The target was a DUF4369 domain-containing protein from Bacteroidota, possibly represented here by just one domain. Its binding site combined short stretches of strand with the loops around them, and the binder was a 120-residue nanobody (VHH). The structures and binding effects described here came from computation, not from experiment.

Target sequence: MKKCRVFLVILCAFLSATMAGQTYIKPFYSSKTPETIELLRMETSPQSTTLYLSIENRIAGGYFCTDRRTYLYLPDKTKLRLTKASGIPYCPELHKFLSIGEKLQYELVFPPLPEMTKFVDLVEECGANCYAIYGIIPDNELTARLERLFSEAEANSPGKNMLLFIKFLEENTNPGINGLLYVNIINAAVDAGNKADAEVWYRRLVSSDVPRRDFYIRLLNEKGIKF

Starting nanobody: QVQLQESGGGLVQPGGSLRLSCAASGSLEGLLMQGWYRQTPGNQRELVATILNDGTTNYADSLKGRFTISRENAENTVYLQMNSLKPEDTAIYYCKYVLRFPSANFKIYWGQGTQVTVSS

Structure prediction before any mutation:
Amino acid sequence: MKKCRVFLVILCAFLSATMAGQTYIKPFYSSKTPETIELLRMETSPQSTTLYLSIENRIAGGYFCTDRRTYLYLPDKTKLRLTKASGIPYCPELHKFLSIGEKLQYELVFPPLPEMTKFVDLVEECGANCYAIYGIIPDNELTARLERLFSEAEANSPGKNMLLFIKFLEENTNPGINGLLYVNIINAAVDAGNKADAEVWYRRLVSSDVPRRDFYIRLLNEKGIKF
Amino acid sequence: QVQLQESGGGLVQPGGSLRLSCAASGSLEGLLMQGWYRQTPGNQRELVATILNDGTTNYADSLKGRFTISRENAENTVYLQMNSLKPEDTAIYYCKYVLRFPSANFKIYWGQGTQVTVSS
């Protein structure tokens, strides 16, 4: 009588710890608007998902608030509604900035992510000029691989970069970054003077089902790239 | 770059009515809220009424039932209907627009104010 019963109770408590939260410091994302919003950290748990954010004021006499209709969109387009904001008022209550360049750090809490969620979009639904961060990657290893990819690409010629991004795309299993990879392949092909490959990859993007495909097509068109 | 034009103030007898108007020039892209505030000498501006971009209205408790805020979206105009006016309603009335810029920051625009005087 009997250490085994005490160990079983302790073991059950330790088994629940395998469902503990995960922390993602500056997780990779595919795009954002405006450029002045930053995702500093994301924390997931069985109880909630918390995003730690910063917004920089770029106007004289600027204010900021977050809409209660702020969501995390899952890959299947299911949306998780904001449950709590801290460090920022809900619209129409406003936080006043004292100067241009001042930053406000704040936190947004959402319901928990389903297991194996590959990416999420943070989207404020408002009238216009809402903020968003798309293709947020809750995966520290993939984030590190993507950081190395883009760091290496800065040192390479365009032709080498086209092949580098193609190889990454072929090995990639996270659809949240595919649109960004297509854009980098196409840009690298154009910069290398390889119009034939640029057109092939542009047409592949157009016929694809990548998340936010039309955004990436517009991004290329605004740079004069169209086939 | 938004400019506000207020109208409809003036002198009125107790029990009378006035309708204030505030028209905006320029783009209202990113509109969050429009409102009316009032101020007497030596006091802070106080809320009268607000209307959000979704049509939700809010009123100062003491004014509920006598004042009505409304909006004409096609004309970029907000109104304040003031009924059963009392001498204590004498003040400068200001309109307020709150708009969101592409930087995601909001800016507040104030009208120049219109005088309402309620006296016998």

Numbering ran sequentially along each chain, without an antibody scheme. At the start, the binder's CDR3 made most of the contacts. Its Arg100 formed a salt bridge with target Glu124, while its Phe106 lay against target Tyr63, Phe64, Cys65, Cys91 and Leu94. Binder Leu32 in CDR1 and Leu52 in CDR2 both rested on target Pro92. Each variant added one binder substitution to the best design so far and was compared with that design.

The CDR3 substitution p.Ala104Tyr gave a far poorer predicted binder and was dropped. Alanine had rested its methyl group on target Pro34, whereas the tyrosine variant could not be placed reliably on the target. A large ring may have been too much for this spot.

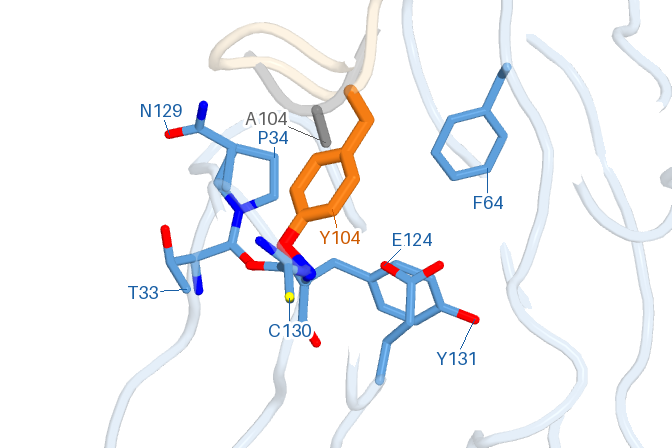
p.Ala104Tyr near target Pro34, Phe64 and Tyr131, with the old side chain gray, the new one orange and target residues blue. The close-ups each come from a single predicted structure, whose polar contacts are dashed; a bond that most other predictions lack is treated as absent in the text.

With p.Asn105Leu, the nanobody was a better predicted binder and became the best design so far. Asparagine had touched target Asn57 and Ile59 and hydrogen-bonded to the backbone of Arg58. Leucine gave up that bond, kept both neighbours and reached target Phe64 and Phe97. Covering these nonpolar rings probably outweighed the lost polar contact.

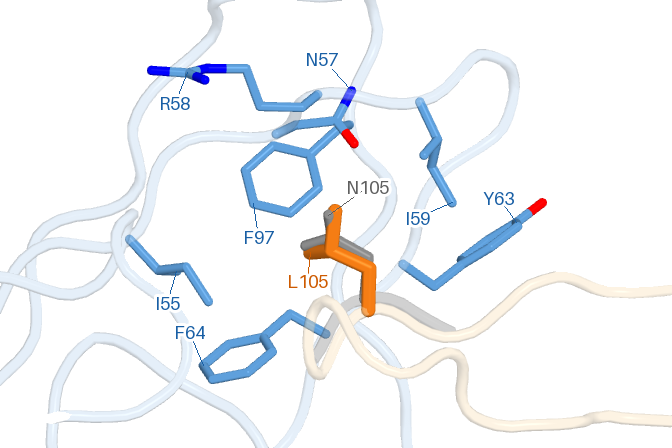
p.Asn105Leu among target Asn57, Arg58, Ile59, Phe64 and Phe97.

Next, p.Ala104Gly left the score about level and was not adopted. Without the methyl group, the residue only grazed target Pro34, Phe64 and Asn129. Binder Ser103 gained a backbone hydrogen bond to target Thr36, and binder Leu105 reached target Ile55, which may have offset the lost packing.

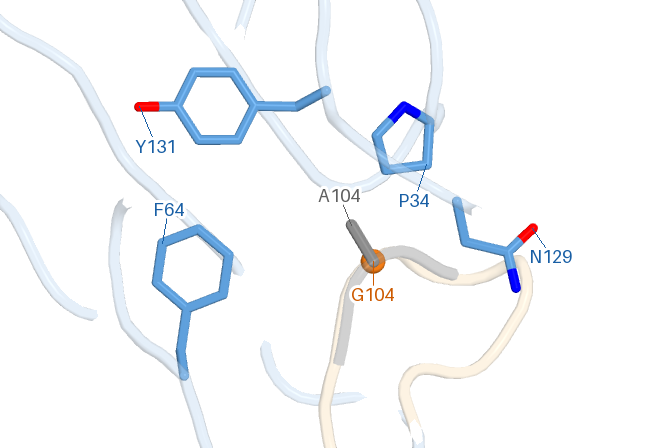
p.Ala104Gly beside target Pro34, Phe64 and Asn129.

The variant carrying p.Arg100Trp was far inferior by the score and was discarded. Besides pairing with target Glu124, this CDR3 arginine had packed against target Asn129 and made hydrogen bonds with it involving the backbone. No dependable binding mode emerged with tryptophan, whose rigid, uncharged ring could not have replaced the salt bridge.

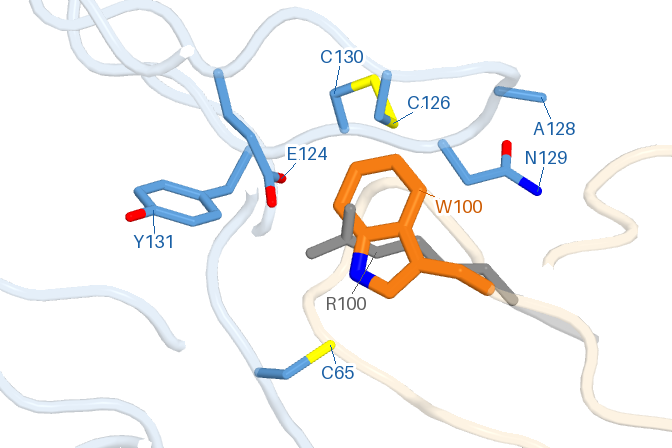
p.Arg100Trp laid onto the earlier design's pose, near target Glu124 and Asn129.

Further along CDR3, p.Ile108Phe produced a much poorer predicted binder, so isoleucine stayed. Both side chains lay against target Tyr63 and Leu94, but the rest of the interface shifted. Binder Leu32 and Leu52 lost target Pro92, with Leu32 meeting target Gly127 instead. Binder Lys107 gained packing on target Ile59 and a hydrogen bond to the Ala60 backbone. The ring may have been accommodated at the expense of the CDR1 and CDR2 contacts.

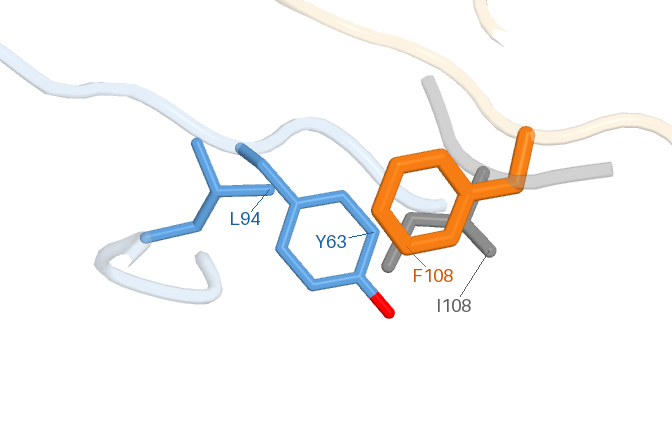
p.Ile108Phe against target Tyr63 and Leu94.

By the score, p.Lys107Gln was also far inferior, and it was set aside. This CDR3 lysine had only brushed target Ala60, Gly61 and Tyr63, and glutamine sat just as lightly along target Ile59 to Gly62. The substitution removed a positive charge, but the contacts did not explain so large a decline.

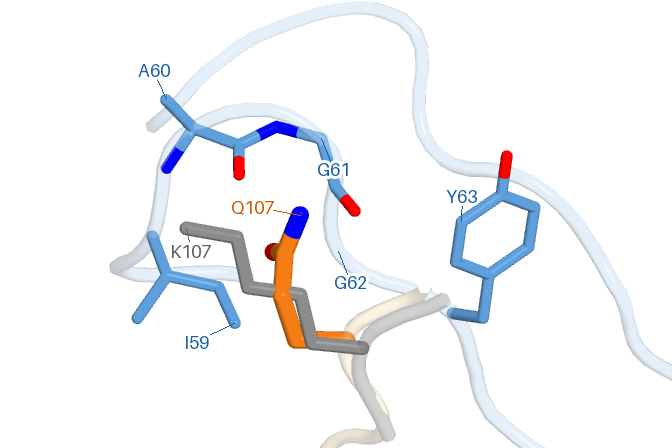
p.Lys107Gln alongside target Ile59, Ala60, Gly61, Gly62 and Tyr63.

In CDR1, p.Leu32Phe made a better predicted binder, and it joined Leu105 in the best design so far. Phenylalanine packed on target Pro92 as leucine had, while binder Phe106 lost its contact with target Cys91. Aromatic faces often stack well against proline rings, so the gain plausibly came from a better fit to the same partner.

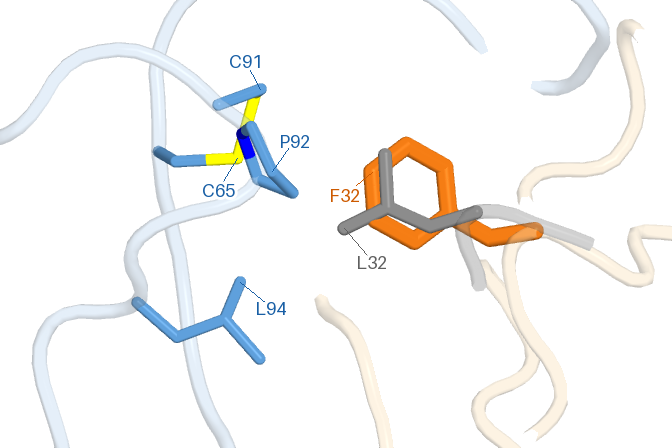
p.Leu32Phe near target Cys91, Pro92 and Leu94.

Predicted binding was essentially unchanged by p.Ile108Glu, which was not carried forward. Glutamate lost isoleucine's contact with target Leu94, but still lay against target Tyr63 and added a hydrogen bond to it. The exchange seemed roughly even, suggesting that this position did not strictly require a hydrophobic residue.

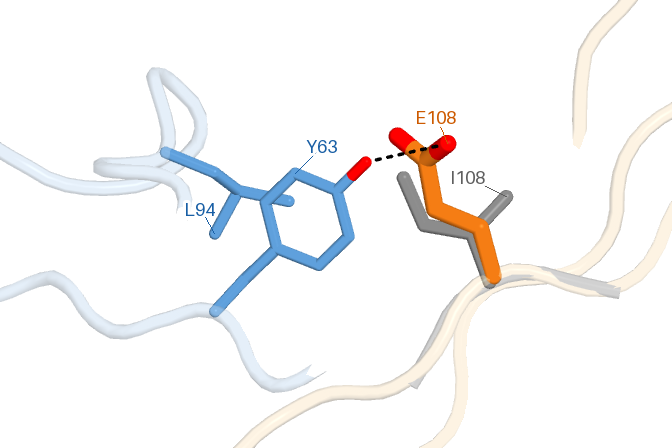
p.Ile108Glu beside target Tyr63 and Leu94.

The score likewise hardly moved with p.Ser103Asn, and serine was retained. This CDR3 residue had only skimmed target Pro34, Thr36 and Ile55. Asparagine added a faint touch on target Ile59, and binder Phe32 picked up target Cys91. Neither small polar side chain engaged the target firmly, which probably explained the tie.

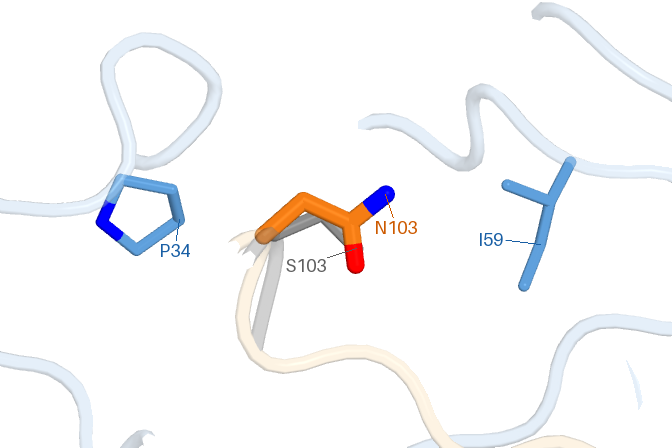
p.Ser103Asn near target Pro34 and Ile59.

When p.Ala104Gly was tried again, now with Phe32 present, the variant was a far poorer predicted binder and was rejected. Alanine's contact with target Pro34 gave way to a complex too uncertain to interpret. Glycine might have loosened the loop, but the contacts did not show why it had been tolerated earlier. That tolerance evidently could not be relied on across backgrounds.

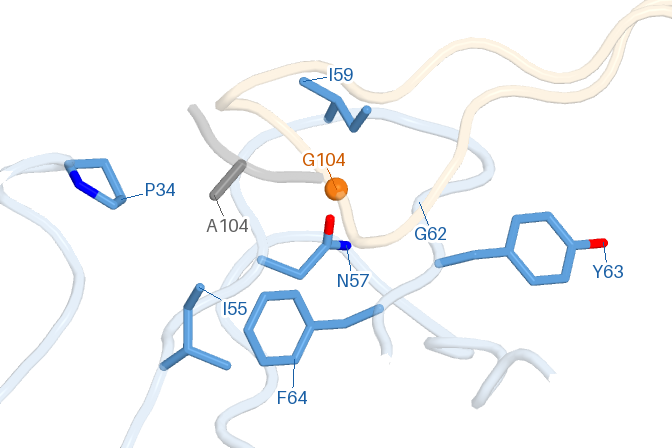
p.Ala104Gly laid onto the earlier design's pose, near target Pro34, Ile55 and Phe64.

The substitution p.Leu105Gly proved far inferior by the score and was not kept. Leucine had fitted among target Asn57, Ile59, Phe64 and Phe97, whereas glycine made only glancing contact with Ile59, Tyr63 and Phe64. Binder Leu52 also lost target Pro92. New contacts from binder Phe32 to target Cys91, and from binder Lys107 to the target's Ala60 backbone, apparently could not make up for the vacated hydrophobic patch.

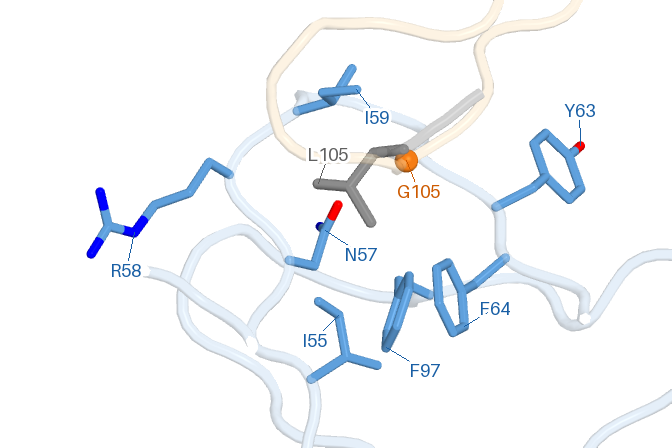
p.Leu105Gly among target Asn57, Ile59, Phe64 and Phe97.

A much poorer predicted binder came from p.Ala104Leu, so alanine remained. Leucine extended beyond target Pro34 to Ile37, Ile55, Phe64 and Tyr131. Binder Phe32 gained target Cys91, and binder Ser103 formed a backbone hydrogen bond to target Thr36, but binder Leu105 lost target Phe64. Despite its extra contacts, the larger side chain may have crowded the site and displaced its neighbour.

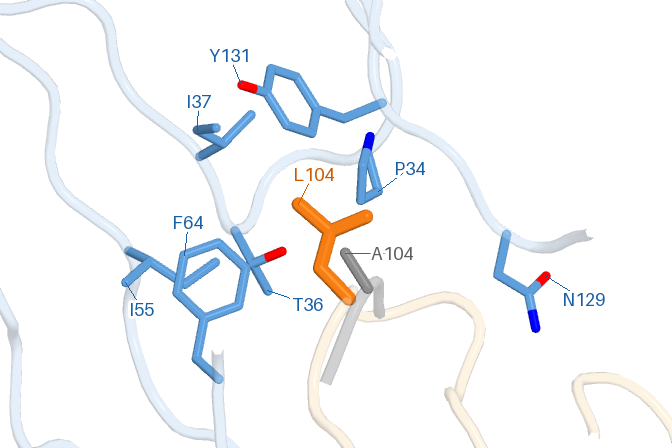
p.Ala104Leu among target Pro34, Ile37, Ile55, Phe64 and Tyr131.

With p.Leu105Phe, the design was inferior by the score, though less severely than with glycine, and leucine stayed. Phenylalanine kept all of leucine's partners and added target Ile55 and Glu56. The contacts showed no obvious defect, although a broad, flat ring may have fitted less comfortably than a branched aliphatic chain.

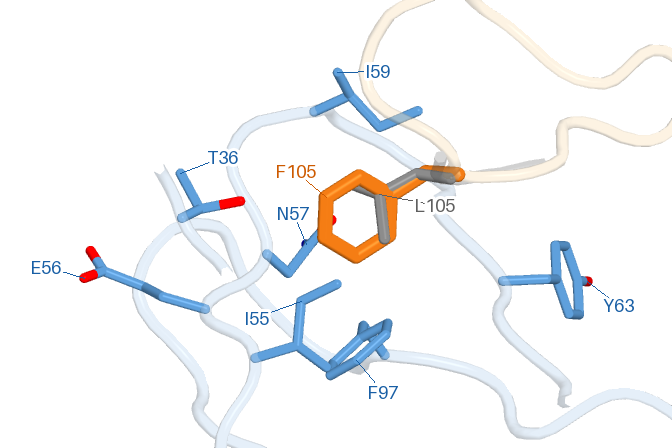
p.Leu105Phe among target Ile55, Glu56, Asn57, Ile59 and Phe97.

Introducing p.Phe106His made the nanobody a far poorer predicted binder, and the variant was dropped. Phenylalanine had packed against target Tyr63, Phe64, Cys65 and Leu94, with a main-chain hydrogen bond to the Tyr63 backbone. Histidine left the complex without a trustworthy arrangement. Its backbone could in principle make the same bond, so the smaller, more polar ring was the likelier problem on this hydrophobic surface.

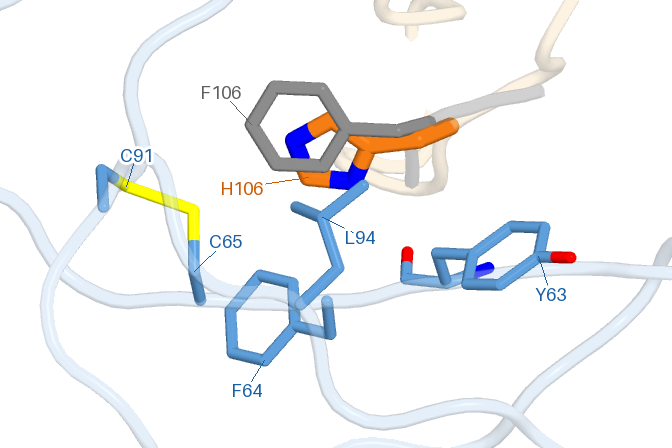
p.Phe106His near target Tyr63, Phe64, Cys65 and Leu94.

The p.Ile108Trp variant was far inferior by the score and was not retained. Tryptophan touched target Tyr63 and Leu94 just as isoleucine had, and binder Phe32 gained target Cys91, so the contacts alone did not account for the fall. Taken with the phenylalanine and glutamate variants, it suggested that aromatic bulk was more troublesome here than polarity.

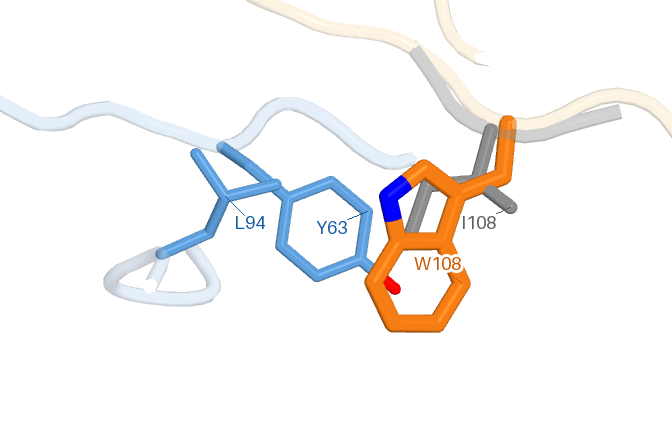
p.Ile108Trp against target Tyr63 and Leu94.

For p.Ala104Arg, the outcome was a much poorer predicted binder, and alanine was kept. In place of the compact contact with target Pro34, the variant had no well-defined position on the target. A long, charged side chain probably suited this largely nonpolar spot badly, in keeping with the results for the bulky tyrosine and leucine.

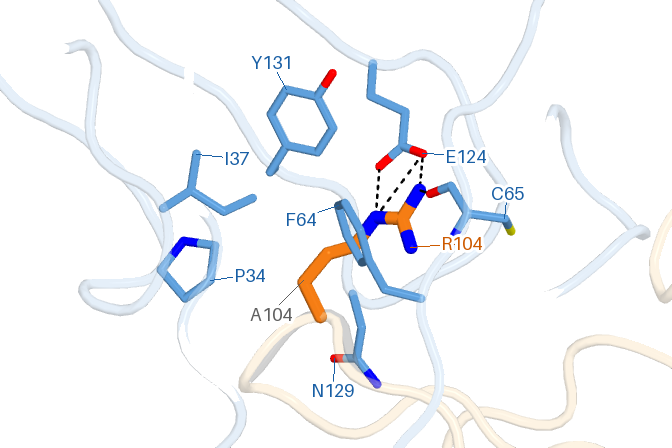
p.Ala104Arg near target Pro34, Phe64, Glu124 and Tyr131.

The best design overall carried p.Leu32Phe and p.Asn105Leu. It was a far better predicted binder than the starting nanobody, although confidence in its modelled interface was only moderate.

Final nanobody: QVQLQESGGGLVQPGGSLRLSCAASGSLEGLFMQGWYRQTPGNQRELVATILNDGTTNYADSLKGRFTISRENAENTVYLQMNSLKPEDTAIYYCKYVLRFPSALFKIYWGQGTQVTVSS

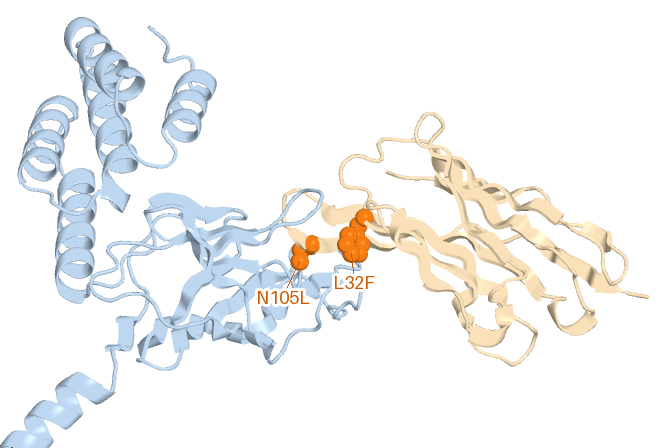
The whole final complex, with the target pale blue, the binder pale orange and the side chains of p.Leu32Phe and p.Asn105Leu as orange spheres.

Against this target, the predictions favored a largely hydrophobic CDR3 with closely matched side-chain sizes, backed by a salt bridge. They preferred binder Arg100 opposite target Glu124 and Asn129, binder Phe106 on target Tyr63 to Cys65 and Leu94, and a medium-sized aliphatic residue, leucine, at binder position 105 against target Ile59, Phe64 and Phe97. Outside CDR3, they favored phenylalanine over leucine at binder position 32, on target Pro92. Binder position 104 was safest as alanine, and Lys107 was worth keeping despite its light contacts. Position 103 accepted serine or asparagine, and position 108 accepted isoleucine or glutamate.

The predictions argued against larger residues at binder position 104, where glycine was also risky, and against aromatic rings at 108. They also disfavored glycine or phenylalanine in place of Leu105, a polar ring at 106, and trading the arginine at 100 for tryptophan.